# Reading a minibinder's interface with a methyltransferase DNA-binding domain

The binder covers a surface of strands, loops and short helices, where nonpolar side chains lie among charged ones. This surface belongs to a methylated-DNA-[protein]-cysteine S-methyltransferase DNA binding domain-containing protein from unclassified Hyphomicrobiales. Every structure and binding effect described here is computed rather than measured.

Target sequence: MSDKKSWIEKLKSARPHEVTKAPMPIGGAKKGDRLLIPSPQILEDEIRAIPEGQSRDIEQLRATLAAKFGAVATCPIATGIQLRAVAEAAYESLGAGATLQDIAPFWRVLDGSEPITRKLSCGPEFITRRRAFEGVETIDPVIDEEAARRERYNSKSLWA

Starting design, a 73-residue minibinder: MSSEDIKEFFEELRQSKDEDARDIADFIAQLIEFLDFDEDDLAEDFEEMLEQFLQVFPGPSEIARILREFLNR

Predicted starting complex, target first:
Amino acid sequence: MSDKKSWIEKLKSARPHEVTKAPMPIGGAKKGDRLLIPSPQILEDEIRAIPEGQSRDIEQLRATLAAKFGAVATCPIATGIQLRAVAEAAYESLGAGATLQDIAPFWRVLDGSEPITRKLSCGPEFITRRRAFEGVETIDPVIDEEAARRERYNSKSLWA
Amino acid sequence: MSSEDIKEFFEELRQSKDEDARDIADFIAQLIEFLDFDEDDLAEDFEEMLEQFLQVFPGPSEIARILREFLNR
Repeated sequence: MSDKKSWIEKLKSARPHEVTKAPMPIGGAKKGDRLLIPSPQILEDEIRAIPEGQSRDIEQLRATLAAKFGAVATCPIATGIQLRAVAEAAYESLGAGATLQDIAPFWRVLDGSEPITRKLSCGPEFITRRRAFEGVETIDPVIDEEAARRERYNSKSLWA
Repeated sequence: MSSEDIKEFFEELRQSKDEDARDIADFIAQLIEFLDFDEDDLAEDFEEMLEQFLQVFPGPSEIARILREFLNR
């Protein structure tokens, strides 16, 4: 068995962010535009800045980082991979004894609809519970009323 | 998935008549270097990167076909 790095080790050894030229239209950039390739550290910093009770979607996170680092857009491919690494390292820390307040609050960015969430070791229910506990709104209430209505119909624990 | 499968992927992409295929192959190679994929787990990390790529590269293009075929191996 190879000596696979833990998620925490991956974050520590990750390269710093870079601004490069977009090789094609991507993430809102045109070919040749300045494109941010984010490190997990700059993603983690932005996630930690989200107060309890608030959320950001991934597009908002990318836009904030692009503006902060002087780019037209942030690479969505690298963002997805690095965001998973941040979430996995945070969950790893939790299992090693860190508190929920010590770890990067990735549930304020990720919700149950994101493909990344399906791959996380914590499972989508962890994110759903943390978001519900904090009262975090992930989708326009009008748009989500059907989903919430189905959840209430299907869960008797809400009526006990 | 083997290192030979990954080499075949880049060869197919670079041989494509799609005008963007070569630039996309070069970009994928650049991301592999930046993300510092573990060589022992390169296939797993590469597959994840391609899955992310397909989410942001919409439509029925030759490039998307090549990506999907590779992921289904």

All substitutions are in the binder. Each trial modifies the current lead, initially the starting design, and is compared with it.

## Helix 2 and the loop after helix 3

Trial 1. Binder Phe34, in helix 2, lies against target Arg15, Pro16, Glu18 and Ile37. What does F34I do?

Prediction: F34I is expected to enhance affinity and is carried forward. Isoleucine keeps only the Glu18 and Ile37 contacts, but the pose shifts, and binder Asp36 and Asp41 form salt bridges with target Arg15 and Lys10. The smaller side chain may let the binder settle more favorably.

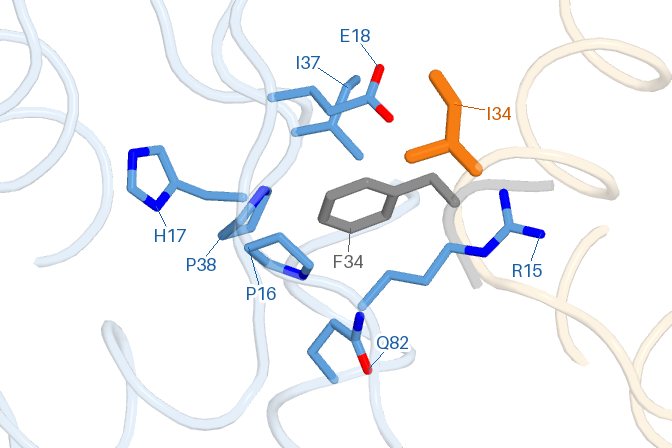
F34I near target Arg15, Glu18 and Ile37; close-ups show the old side chain in gray, the new in orange and target residues in blue. In every panel, a dashed line is a polar contact in that particular model; the description keeps to bonds found in a majority of the models.

Trial 2. In the binder loop after helix 3, Phe57 touches target Met24 and Ile26, while Pro60 makes no lasting contact. How do F57Y and P60H fare together?

Prediction: The pair is predicted to improve binding and joins the current lead. Tyr57 retains the ring's contacts and hydrogen-bonds to the backbone of target Pro25. That bond is a plausible cause, although His60, still off the target, may contribute.

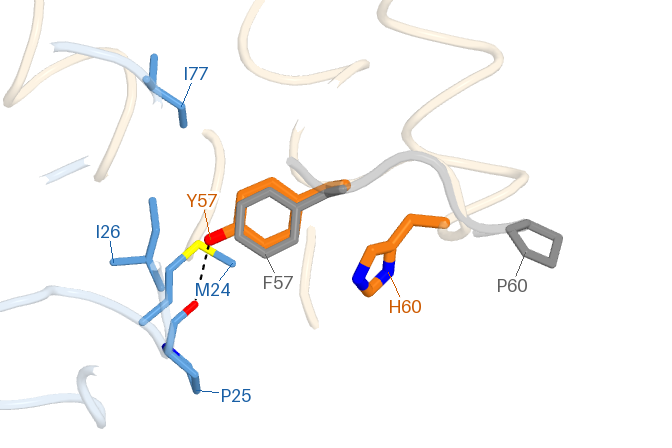
F57Y and P60H, with target Met24, Pro25 and Ile26.

## The Met24 patch and the charged rim

Trial 3. Binder Asp23 touches target Met24 and pairs with Lys31, Gln30 hydrogen-bonds to target Thr20, and Glu51 pairs with target Lys119. What follows from D23Y, Q30Y and E51R?

Prediction: This variant scores below the current lead. Tyr23 rests against Lys31, Tyr30 touches target Ile37 and hydrogen-bonds to Glu18, and Arg51 has no stable partner. Losing the salt bridges to the lysines may outweigh the new aromatic contacts.

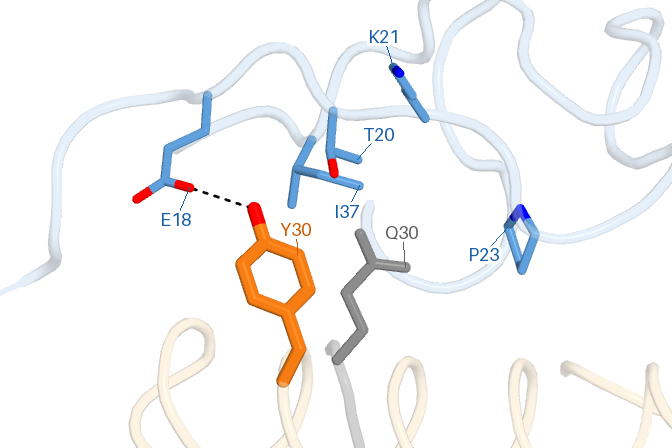
Q30Y among target Glu18, Thr20 and Ile37.

Trial 4. Binder Asp23 still meets target Met24 and Lys31, and loop residue Gly59 has no regular partner. What about D23E with G59N?

Prediction: These substitutions are predicted to stabilize the complex and are kept. Glu23 only grazes target Pro23 and Lys31, and Asn59 stays clear of the target. Binder Glu19 takes over the Lys31 salt bridge and Asp20 reaches Met24, so any benefit seems indirect.

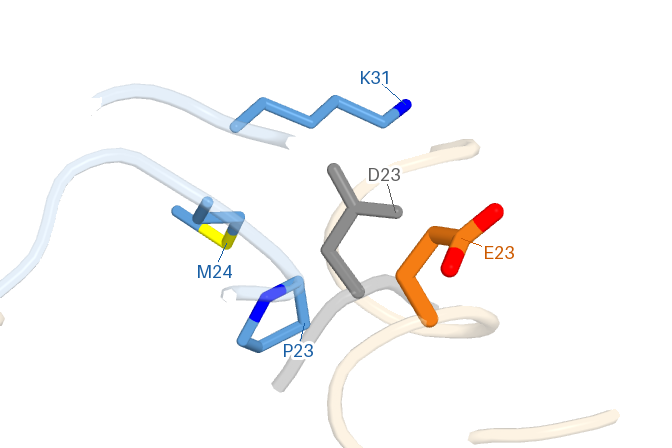
D23E beside target Pro23, Met24 and Lys31.

Trial 5. Binder Ile24, in helix 2, contacts target Met24, and loop residue Pro58 contacts target Trp159. What is the effect of I24L and P58K?

Prediction: The pair is expected to reduce affinity sharply. Neither new residue holds a contact, and the salt bridges from binder Glu19 and Glu51 disappear, though Glu23 gains one. Leucine's different branching may fit poorly, or the loop may need proline's rigidity.

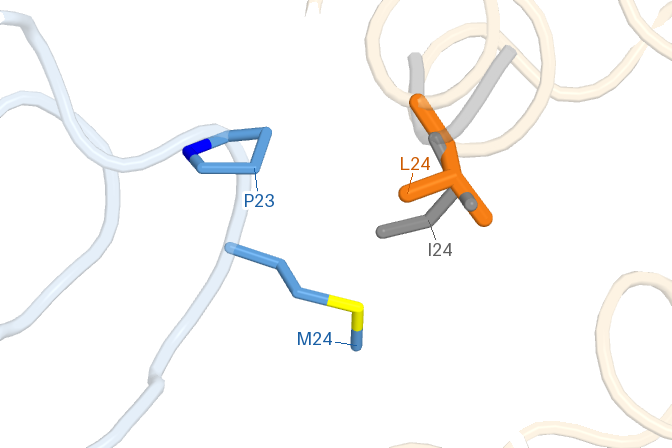
I24L next to target Pro23 and Met24.

Trial 6. Binder Glu23 skims target Pro23 and Lys31, Ile34 touches target Glu18 and Ile37, and Asp36 touches target Arg15. How do E23I, I34E and D36Q compare?

Prediction: The variant scores about level with the current lead, which stays. Ile23 meets target Pro23 and Met24, and Gln36 hydrogen-bonds to the target backbone at Ser13 and Arg15. These gains may offset placing Glu34 near the like charge of Glu18.

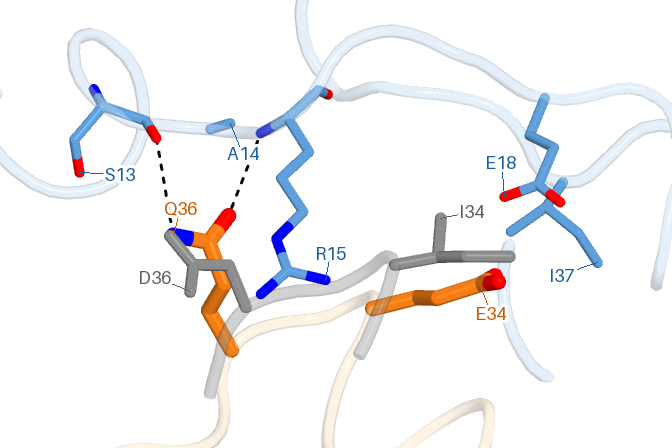
I34E and D36Q, with target Ser13, Arg15, Glu18 and Ile37.

Trial 7. Binder loop residue Asp41 forms salt bridges with target Lys4 and Lys10, while Leu54 in helix 3 lacks a consistent contact. What do D41N and L54Y change?

Prediction: Binding is expected to stay much the same, and neither is kept. Asn41 hydrogen-bonds to Lys4, and Tyr54 brushes target Tyr153. A neutral polar group may suffice here, where water weakens exposed charge pairs.

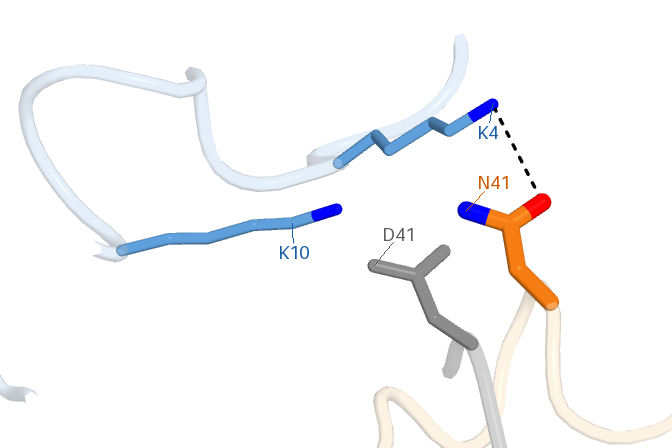
D41N with target Lys4 and Lys10.

## Helices 2 and 3 around target Ile77

Trial 8. Binder Gln15, in helix 1, sits off the interface, Asp36 touches target Arg15, and Gln52 in helix 3 touches target Ile77. What comes of Q15N, D36G and Q52N?

Prediction: The combination is predicted to boost binding and becomes the current lead. Asn15 remains distant and Gly36 hardly reaches Arg15. The shorter Asn52 adds a hydrogen bond to the Ile77 backbone, while binder Asp38 and Glu23 pair with target Lys5 and Lys31. These polar contacts may help, but no substitution is isolated.

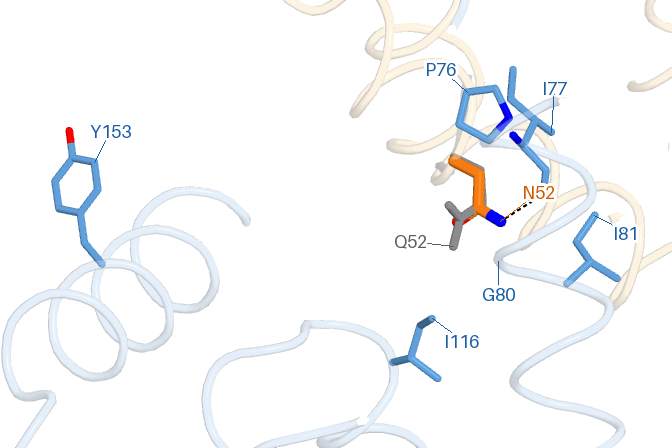
Q52N near target Ile77, Gly80 and Ile81.

Trial 9. Binder Glu23 pairs with target Lys31, Leu35 lies against target Gln82, and Phe53 against target Ile77. Where do E23D, L35E and F53L leave the design?

Prediction: It scores far below the current lead. Asp23 loses its salt bridge, Glu35 hydrogen-bonds to Gln82, and Leu53 still touches Ile77. One possible cost is putting a charge at position 35, near the target's nonpolar Ile37 and Ile81.

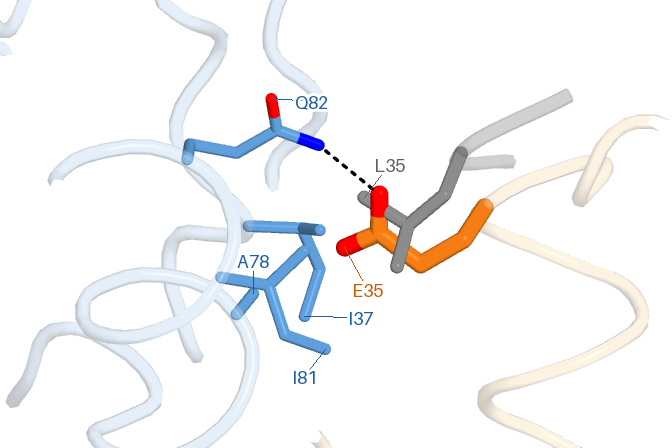
L35E among target Ile37, Ala78, Ile81 and Gln82.

Trial 10. Binder Ile24 touches target Met24, while Phe27 spans target Pro23, Leu35, Ile37 and Cys75. What happens with I24L and F27L?

Prediction: Together they are predicted to impair binding. Leu24 keeps its contact this time, but Leu27 gives up Leu35, Ile37 and Cys75 for Met24 and Ile26, retaining Pro23. The broad ring probably fills this hollow better, although I24L may share the cost.

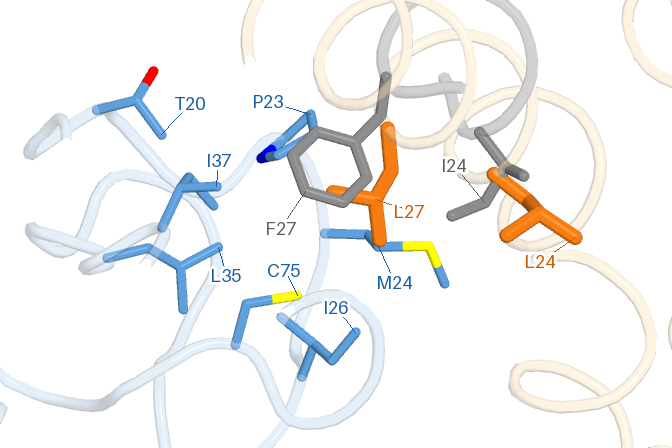
F27L and I24L, with target Pro23, Met24, Leu35, Ile37 and Cys75.

Trial 11. Binder Glu33 hydrogen-bonds through its backbone to target Arg15, and in helix 3 Met49 touches target Ile81 and Phe53 touches Ile77. What do E33K, M49L and F53A bring?

Prediction: This set is expected to enhance affinity and is carried forward. Lys33 preserves the backbone bond, Leu49 contacts both isoleucines, and Ala53 still reaches Ile77. Binder Asn52 loses its hydrogen bond but meets target Gly80, and Gln55 meets target Pro115. Less bulk may let helix 3 sit closer.

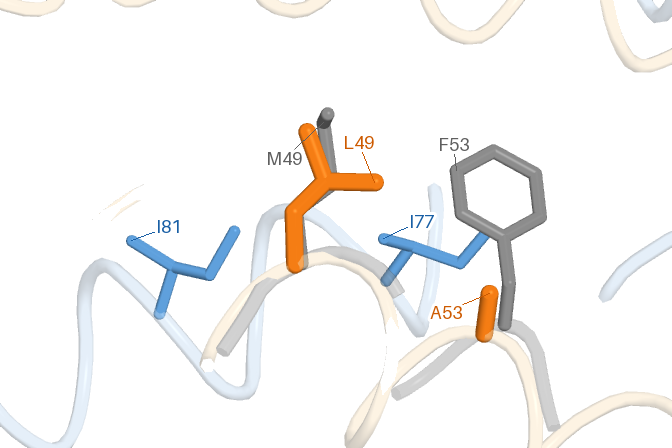
M49L and F53A against target Ile77 and Ile81.

Trial 12. Binder Leu31 lies between target Ile37 and Ile77, Lys33 makes the backbone bond to target Arg15, and Gln55 touches target Pro115. How do L31Y, K33A and Q55Y fare?

Prediction: They are predicted to destabilize the complex severely. Tyr31 trades Ile77 for contact and a backbone hydrogen bond with target Ala78. Ala33 scarcely meets Arg15, and Tyr55 stays on Pro115. Binder Leu49 also loses Ile77, suggesting that the tyrosine at 31 crowds this nonpolar centre.

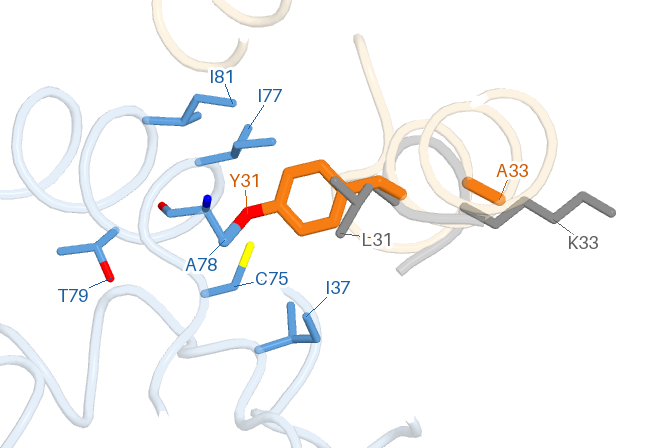
L31Y and K33A, with target Ile37, Ile77 and Ala78.

Trial 13. Binder Ile34 contacts target Glu18 and Ile37, Asp40 grazes target Ser2 and Asp3, and Asn52 contacts target Ile77 and Gly80. What results from I34D, D40Y and N52F?

Prediction: Affinity is expected to fall steeply. Asp34 sits near the negative Glu18, and Tyr40 only brushes the target's N-terminus. Phe52 adds target Ile81 and Ile116, but binder Gln30, Glu44 and Gln55 lose contacts. The ring may prop the interface open, and charge repulsion may go uncompensated, unlike in trial 6.

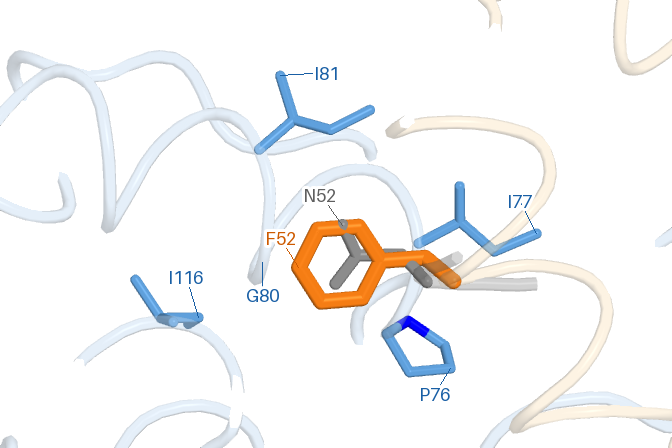
N52F among target Ile77, Gly80, Ile81 and Ile116.

## The lysine rim and the isoleucine centre

Trial 14. Binder Glu23 and Glu44 form salt bridges with target Lys31 and Lys4, respectively. What does shortening both, with E23D and E44D, do?

Prediction: Binding is predicted to be essentially unchanged, and the current lead stands. Both salt bridges survive, probably because flexible lysines can accommodate either acid. This also suggests that E23D alone does not explain trial 9.

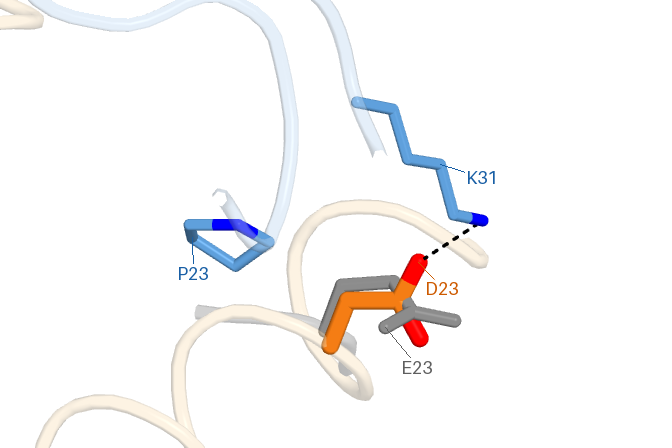
E23D near target Pro23 and Lys31.

Trial 15. Binder Asn52 touches target Ile77 and Gly80, Val56 touches target Ile26, Pro76 and Ile77, and Tyr57 touches target Met24 and Ile26 while hydrogen-bonding to the Pro25 backbone. What about N52M, V56L and Y57F?

Prediction: The trio is predicted to diminish binding greatly. Met52 and Leu56 add bulk without gaining partners, while Phe57 retains only Met24. Crowding and the missing hydroxyl are both plausible causes.

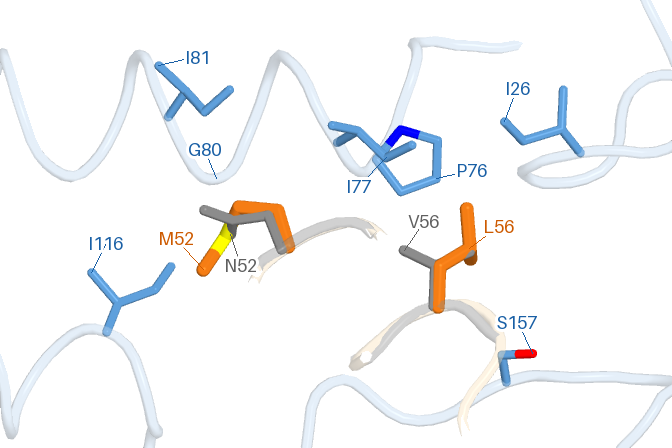
V56L and N52M near target Ile26, Pro76, Ile77 and Gly80, with the old binder laid onto the new pose.

Trial 16. Binder Leu31 contacts target Ile37 and Ile77, and Glu44 pairs with target Lys4. What follows from L31Q and E44N?

Prediction: The variant scores below the current lead. Gln31 keeps only Ile37, and Asn44 loses hold of the target. A polar amide probably suits the isoleucines poorly, and the lost salt bridge may add to the penalty.

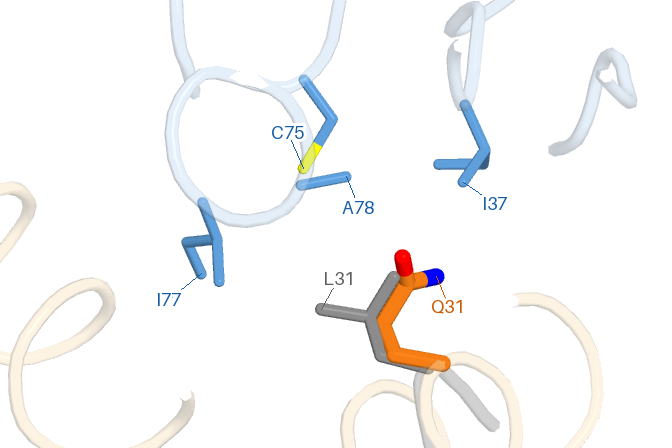
L31Q beside target Ile37 and Ile77.

Trial 17. Binder Leu35 lightly touches target Ile37, Ala78, Ile81 and Gln82, Asp40 grazes target Ser2 and Asp3, and Glu48 contacts target Ile81 and pairs with Arg84. How do L35F, D40N and E48L compare?

Prediction: They are expected to reduce affinity. Phe35 sits more firmly on Ala78, Ile81 and Gln82, Asn40 skims target Lys4, and Leu48 adds target Pro115 and Ile116. Binder Glu44 takes up the Arg84 salt bridge, but Leu49 loses Ile81. The new nonpolar contacts may displace better ones.

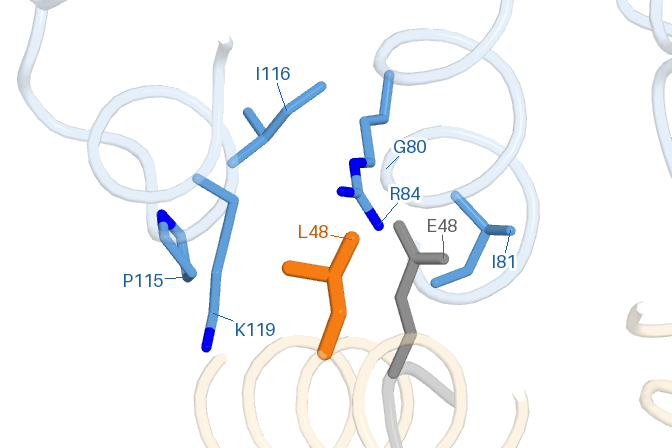
E48L among target Ile81, Arg84, Pro115 and Ile116.

Trial 18. Binder Leu31 meets target Ile37 and Ile77, and Asp41 pairs with target Lys10. What do L31M and D41E do?

Prediction: The design scores about the same as the current lead and is not adopted. Met31 keeps only Ile77, while Glu41 preserves the salt bridge and touches target Lys4. Both substitutions conserve the side chain's character, which may explain the tolerance.

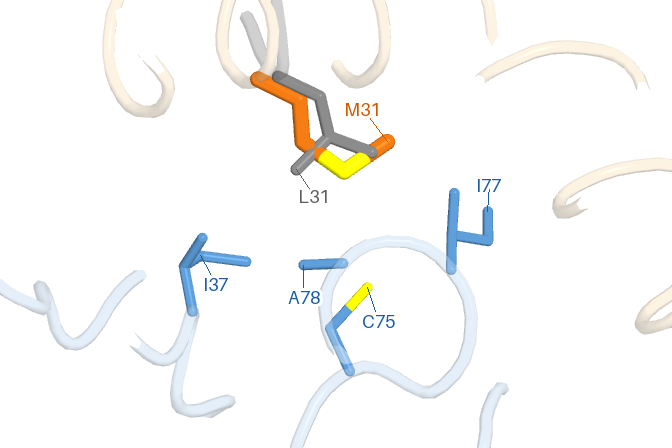
L31M near target Ile37 and Ile77.

## The whole interface

The best design comes from trial 11 and carries the substitutions of trials 1, 2, 4, 8 and 11. It is predicted to bind far better than the start, with a confidently modelled interface.

Final sequence: MSSEDIKEFFEELRNSKDEDAREIADFIAQLIKILGFDEDDLAEDFEELLENALQVYPNHSEIARILREFLNR

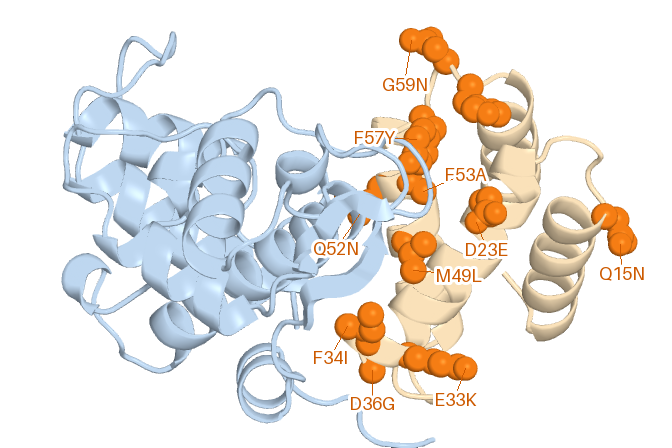
The final complex, with the target in pale blue, the binder in pale orange and side chains that differ from the start as orange spheres.

Most trials combine substitutions, so preferences at single positions are inferences. The predictions favor a closely fitted nonpolar centre. Binder Phe27 supplies a ring against target Pro23, Leu35, Ile37 and Cys75, and leucine or methionine at binder position 31 meets target Ile77. Binder Ile34 covers target Glu18 and Ile37, and Ile24 covers target Met24. Around target Ile77, modest side chains are favored: binder Leu49, Asn52, Ala53 and Val56. Binder Tyr57 offers both a ring and a hydroxyl to the target's Met24 to Ile26 loop.

At the rim, the predictions favor binder acids facing the target's positive charges: positions 19 and 23 for Lys31, 44 for Lys4, 48 for Arg84 and 51 for Lys119. Aspartate serves about as well as glutamate at 23 and 44, and position 41 tolerates asparagine.

The designs predicted to bind less well suggest avoiding leucine at binder positions 24 and 27, tyrosine or glutamine at 31, aspartate at 34, glutamate or phenylalanine at 35, and extra bulk at 52 and 56.